# Designing a minibinder for a DUF192 domain-containing protein

The target, a DUF192 domain-containing protein from a Bryobacterales bacterium: MRRLALWVAVLTLGLAACGGPGTAMKPEEYYTIPLRFPNGKTIRVEQLSDPRDIQRGMMFREEMREDRGMLFYHGKPGYYSYWMYQVRIPLDIIWLDSRKRIVQVVHGAPPCSGPQEKCPVYGGGYEAQYVLEVRAGTARANGLRPGVQLEF

The starting binder, 93 residues long: NIPRADFPARARIGLEAIRESRALLADLARADLPESTVEVLEFYREGLEGYEAILRKPPDDVEAASFTRSYFLAVNTHNQLENIHDRYRPLIR

In silico complex, binder last:
Amino acid sequence: MRRLALWVAVLTLGLAACGGPGTAMKPEEYYTIPLRFPNGKTIRVEQLSDPRDIQRGMMFREEMREDRGMLFYHGKPGYYSYWMYQVRIPLDIIWLDSRKRIVQVVHGAPPCSGPQEKCPVYGGGYEAQYVLEVRAGTARANGLRPGVQLEF
Amino acid sequence: NIPRADFPARARIGLEAIRESRALLADLARADLPESTVEVLEFYREGLEGYEAILRKPPDDVEAASFTRSYFLAVNTHNQLENIHDRYRPLIR
Repeated sequence: MRRLALWVAVLTLGLAACGGPGTAMKPEEYYTIPLRFPNGKTIRVEQLSDPRDIQRGMMFREEMREDRGMLFYHGKPGYYSYWMYQVRIPLDIIWLDSRKRIVQVVHGAPPCSGPQEKCPVYGGGYEAQYVLEVRAGTARANGLRPGVQLEF
Repeated sequence: NIPRADFPARARIGLEAIRESRALLADLARADLPESTVEVLEFYREGLEGYEAILRKPPDDVEAASFTRSYFLAVNTHNQLENIHDRYRPLIR
């Protein structure tokens, strides 16, 4: 019964009454937005802004599809450092300024099972407002480097 | 890594970030926050002691990687707490 969580599906889609019957969206579309690379490729990203979601990030996830990513939105520009604590797959980590321009890329950050104090920290040297995590190798494959503009 | 010659200046910045973080945490303690947010605040609070201990070491007594990590985590913690504080300011008594 708690697994059905009918309140979540119905309540969080209170906008469904505004959208009408013919505009039903797939569940993944409710949790992701498109993000376009300059080469024309589009991926779907989960956008995280809640403090709990930002802290947890990709922890404990076993995979990330090539066409997916995780987009961390911070409330204002700042110096945001990331780690791979309890992240189980390698990731590219990409920092974006408030204009959604890449300011730093860490390629293929390796998994770290812990302890926390042994996990390296990445980023925080440049002011950013967004951080994008994608499957390792995605940044090189798509020409994502400092100065590149992303759209989302 | 931060160059060792820069440790004194970086330590000063990091320790100020820690001081400000504690002030933000004290402010947020006066708010009725979601339990999940309280857990996040506790995570950040617990980290500050470790970062402070490292940043207060004499430059020759600390590994550059350890200092660098503590500095950036102290700054990150401060920025995260500022964002949480801004988000929940209306709930602070």

The site consists largely of loops. The binder's helix 3 runs past target Lys76, Tyr79, Tyr80 and Ser81 and meets the stretch from Gln116 to Gly124. Its helix 2 lies against target Pro51, Arg52, Gln55 and Trp83. All structures and binding outcomes here are computational estimates, not measurements. Each mutant is made from the running best, initially the starting binder, and compared with it.

## 1. Asn76Ala, Glu82Gln and Arg87Tyr

What do Asn76Ala, Glu82Gln and Arg87Tyr do together on helix 3?

The modelled interface deteriorates sharply, leaving no reliable placement for the binder. Beforehand, binder Asn76 hydrogen-bonds to the backbone of target Ser81, while Glu82 and Arg87 form salt bridges with target Lys76 and Asp50. The replacements remove a polar side chain and both charges, and any of these losses could contribute.

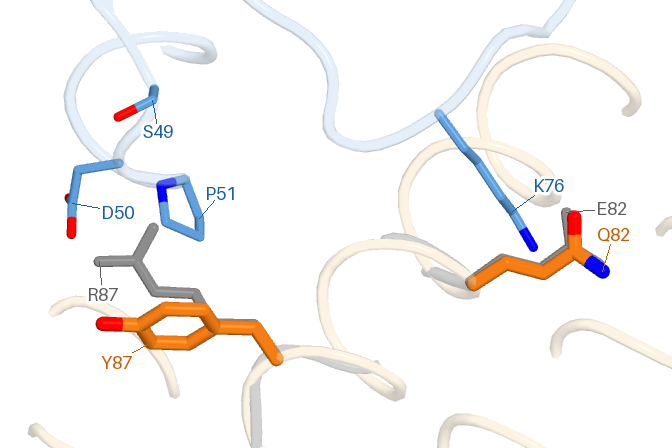
Arg87Tyr and Glu82Gln are laid onto the earlier pose, with old side chains gray, new ones orange, and target Asp50, Pro51 and Lys76 blue. In every panel, a dashed line is a polar contact in that particular model; the discussion ignores those that don't recur across predictions.

## 2. Arg69Tyr and Asp86Ser

How does the binder fare with Arg69Tyr and Asp86Ser, far apart on helix 3?

Its modelled interface deteriorates greatly, and its position becomes uncertain. Binder Arg69 normally hydrogen-bonds to the backbone of target Gln116 and Cys119, an arrangement tyrosine is unlikely to reproduce. Serine also lacks the charge that pairs binder Asp86 with target Lys76. The two effects cannot be separated.

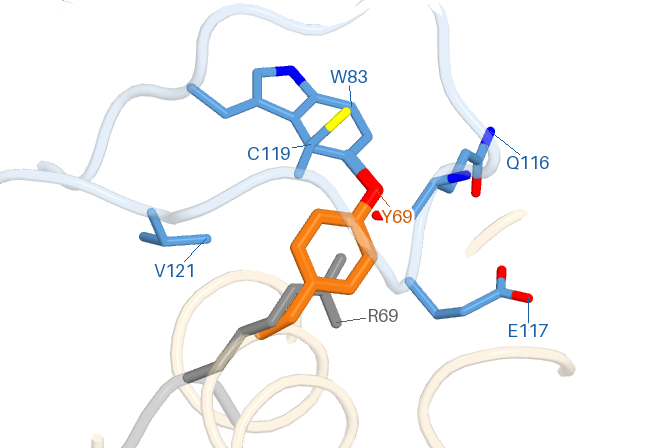
Arg69Tyr is shown with target Gln116, Glu117, Cys119 and Val121.

## 3. Arg69Ile and Leu73Gln

What follows from Arg69Ile and Leu73Gln, one helical turn apart?

Again the modelled interface deteriorates severely, with no dependable pose. Isoleucine cannot make arginine's side-chain hydrogen bonds, and glutamine puts a polar group where binder Leu73 rests against the hydrophobic target Val121. Either could unsettle this patch. The starting binder remains the running best.

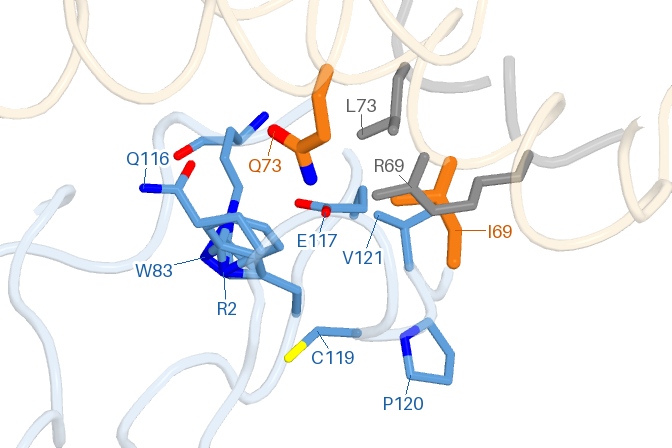
Arg69Ile and Leu73Gln appear beside target Gln116, Cys119 and Val121.

## 4. Ser36Glu and Ala64Thr

What happens with Ser36Glu on helix 2 and Ala64Thr on helix 3?

The modelled interface improves, and both replacements are carried forward. Binder position 36 lies against target Arg52 before and after, whereas position 64 has no lasting target contact in either form. A negative charge near the arginine is a plausible benefit, though neither replacement is tested alone.

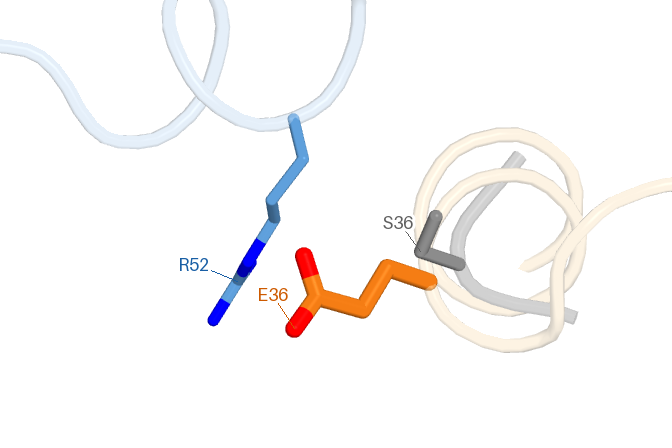
Ser36Glu is shown next to target Arg52.

## 5. Ser21Gly, Glu36Ser and Gln80Thr

How do Ser21Gly, Glu36Ser and Gln80Thr, one on each helix, affect the design?

They make the modelled interface deteriorate steeply, and the binder can no longer be placed with confidence. Binder Ser21 has no steady target contact, but glycine may loosen its helix. Glu36Ser removes the charge beside target Arg52. Threonine is shorter and less suited to a helix than binder Gln80, which brushes target Ile54, His74 and Tyr80. The share of each is unknown, and none is kept.

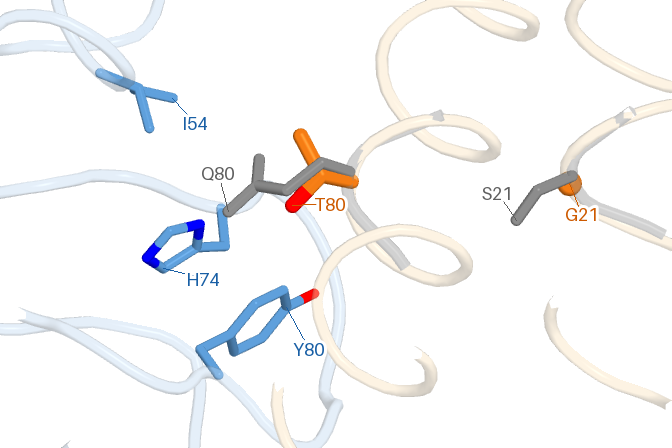
Gln80Thr and Ser21Gly are laid onto the earlier pose with target Ile54, His74 and Tyr80.

## 6. Asn76Ser

What does Asn76Ser alone do on helix 3?

It improves the modelled interface and joins the running best. Serine keeps asparagine's hydrogen bond to the backbone of target Ser81 and adds packing against target Tyr80. The shorter side chain may let the helix settle against this loop while still offering a polar group, which the alanine in mutant 1 lacks.

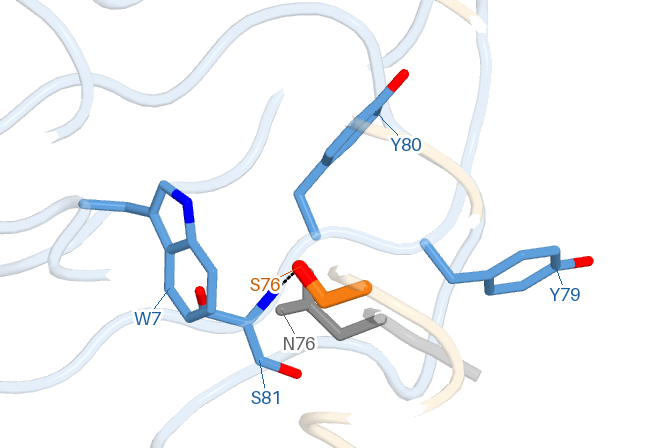
Asn76Ser appears with target Tyr79, Tyr80 and Ser81.

## 7. Phe72Thr

What is the effect of Phe72Thr, a turn away on the same helix?

The modelled interface deteriorates markedly, so phenylalanine stays. Its ring lies on target Gly124, whereas threonine only grazes target Ser81, Val121 and Gly123. Glycine leaves the backbone exposed to a broad, flat partner, and a small branched side chain probably cannot cover that surface.

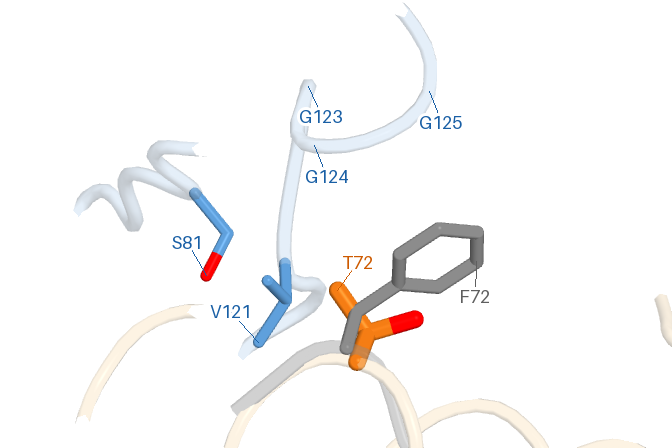
Phe72Thr is shown with target Ser81, Val121, Gly123 and Gly124.

## 8. Ala17Arg

How does the design respond to Ala17Arg on helix 1?

The modelled interface is essentially unchanged, and the replacement is not kept. Neither side chain makes steady contact with the target. Elsewhere, target Arg52 trades its salt bridge with binder Glu39 for one with binder Glu36, which may be an even exchange.

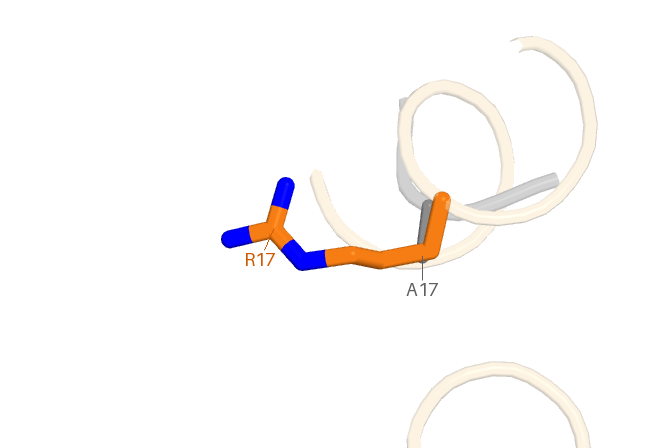
Ala17Arg is shown with no target residue near enough to draw.

## 9. Asn79Gln

What comes of Asn79Gln, which lengthens a helix 3 side chain by one carbon?

The modelled interface deteriorates, and the mutant is set aside. Both amides hydrogen-bond to the backbone of target Tyr79 and touch target Gly78 and Tyr80. Glutamine even adds packing on that Tyr79, while binder Asn83 and Arg87 gain contact with target Lys76 and Pro51. These contacts do not explain the decline.

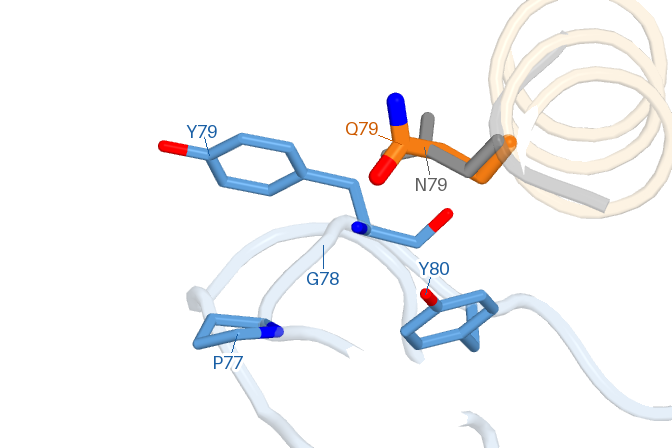
Asn79Gln appears beside target Gly78, Tyr79 and Tyr80.

## 10. Glu82Trp

What if Glu82Trp puts a large aromatic group on helix 3?

With it, the modelled interface deteriorates, so glutamate is retained. Tryptophan still touches target Lys76 but cannot form glutamate's salt bridge, and binder Asp86 loses its own bridge to that lysine. Binder Asn79 and Asn83 gain hydrogen bonds to the lysine, while Asn79 releases the backbone of target Tyr79. The new bonds apparently fail to repay the losses.

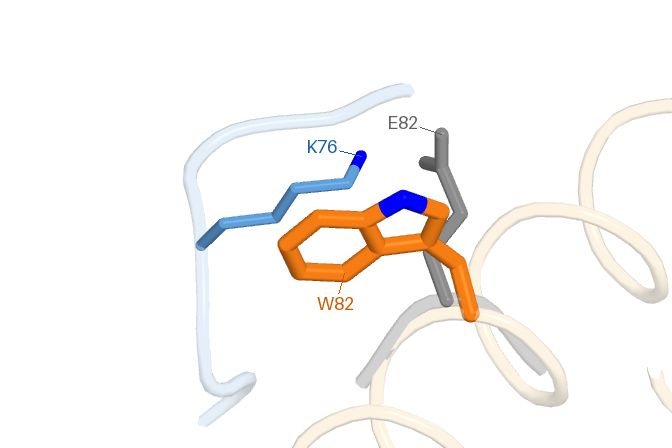
Glu82Trp is shown with target Lys76.

## 11. Gly47Arg

What does Gly47Arg do on helix 2?

The modelled interface holds about level, and the running best stands. Glycine has no steady target contact, whereas arginine reaches target Gln116 with a hydrogen bond. Meanwhile binder Glu82 loses its salt bridge with target Lys76, so gain and loss may cancel.

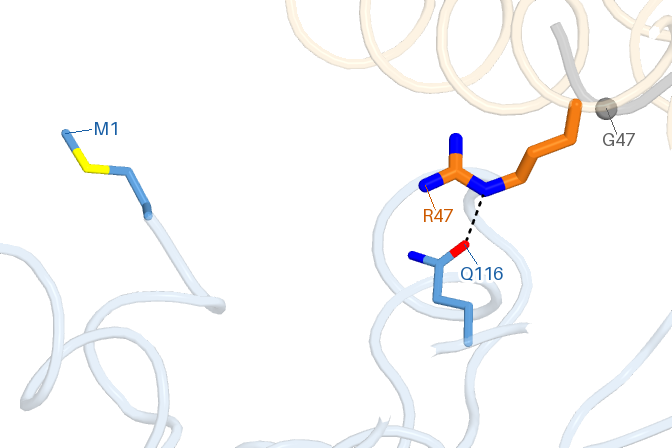
Gly47Arg appears with target Met1 and Gln116.

## 12. Leu48Asn, Phe72Tyr and Asn79Ser

How does Leu48Asn on helix 2 combine with Phe72Tyr and Asn79Ser on helix 3?

The modelled interface improves, and all three enter the running best. Binder position 48 has no lasting target contact either way. Binder Tyr72 keeps a ring on target Gly124, and its own backbone now hydrogen-bonds to target Ser81. Binder Ser79 preserves the bond to the backbone of target Tyr79 and the packing on target Tyr80, though not on Gly78. The salt bridge from binder Glu39 to target Arg52 drops out. A short polar residue may suit this loop, as in mutant 6, but no single replacement can take the credit.

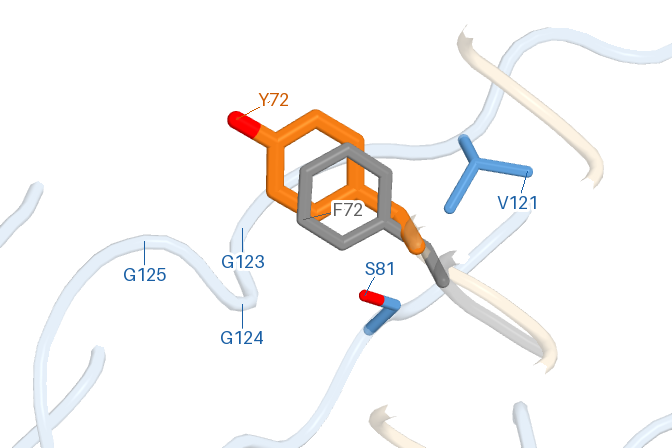
Phe72Tyr is shown with target Ser81, Val121 and Gly124.

## 13. Phe43His, Glu46Asp and Arg69Glu

What results from Phe43His and Glu46Asp on helix 2, with Arg69Glu on helix 3?

The modelled interface deteriorates drastically, and no trustworthy pose emerges. In the running best, binder Phe43 only skims target Gln55 and Gln116, and Glu46 skims target Arg2. Binder Arg69 is more engaged, bonding to the target backbone and lying against target Glu117 and Val121. Glutamate cannot donate those bonds and could repel that Glu117. Arg69Glu is therefore the likeliest cause, although it is not isolated.

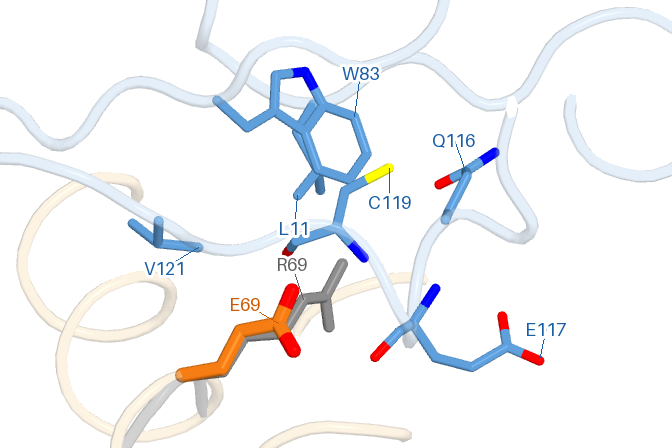
Arg69Glu is laid onto the earlier pose with target Gln116, Glu117, Cys119 and Val121.

## 14. Asn83Ala

What happens when Asn83Ala trims a side chain on helix 3?

The modelled interface improves, making this mutant the running best. Alanine gives up asparagine's hydrogen bonds to target Tyr80 and the backbone of target His74, yet still touches target Lys76. Binder Gln80 now hydrogen-bonds to that histidine, and binder Ser79 gains packing on target Tyr79. A small, helix-favoring residue may let its neighbors fit better.

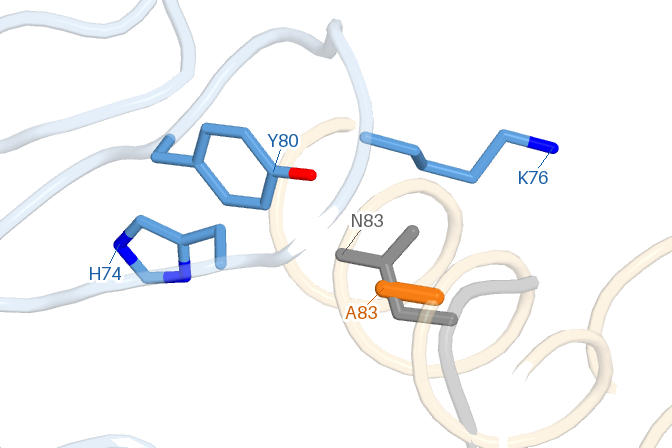
Asn83Ala appears with target His74, Lys76 and Tyr80.

## 15. Glu36Asp

How does Glu36Asp, a shorter acid on helix 2, compare?

It leaves the modelled interface much the same and is not adopted. Both acids lie against target Arg52, suggesting that the difference in their reach matters little here.

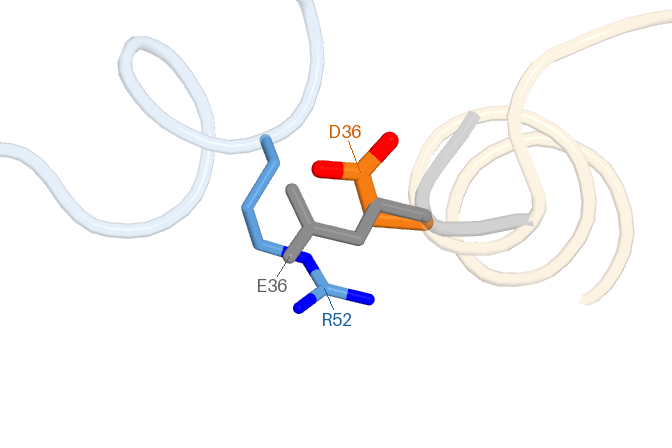
Glu36Asp is shown beside target Arg52.

## The resulting design

The overall best is mutant 14, which carries Ser36Glu, Leu48Asn, Ala64Thr, Phe72Tyr, Asn76Ser, Asn79Ser and Asn83Ala. Its modelled interface improves greatly on the start and is predicted with confidence.

Its sequence: NIPRADFPARARIGLEAIRESRALLADLARADLPEETVEVLEFYREGNEGYEAILRKPPDDVETASFTRSYYLAVSTHSQLEAIHDRYRPLIR

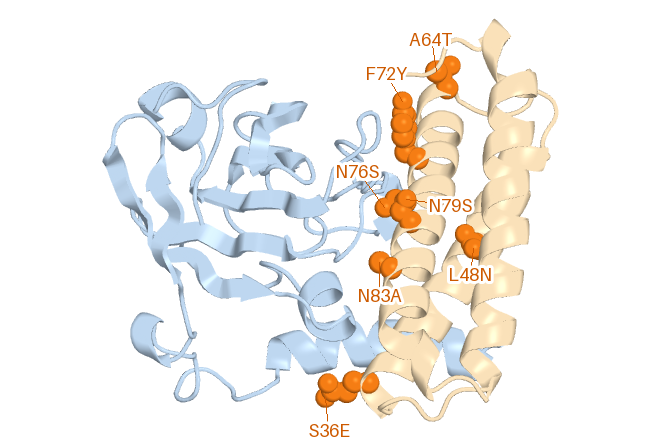
The final complex shows the target in pale blue and the binder in pale orange, with side chains that differ from the start as orange spheres.

## What this target wants from a binder

The predictions favor an interface carried mainly by helix 3. Binder Arg69 bonds to the backbone of target Gln116 and Cys119, hydrophobic Leu73 meets target Val121, and an aromatic ring at binder position 72 covers target Gly124. Farther along, they favor small side chains: serines at binder positions 76 and 79 to bond with the target backbone, and alanine at 83, near where binder Gln80 reaches target His74.

Complementary charges flank this core. Binder Glu36 and Glu39 face target Arg52, with aspartate about as suitable at 36, and binder Asp86 pairs with target Lys76. Binder Val40 and Ile84 add hydrophobic contact with target Pro51, as Phe43 does with target Trp83, though none of the three is tested alone.

The predictions argue against threonine at binder position 72, glutamine at 79 and tryptophan at 82. They also discourage replacing binder Arg69, since every mutant lacking it loses a reliable pose, although each carries other replacements too.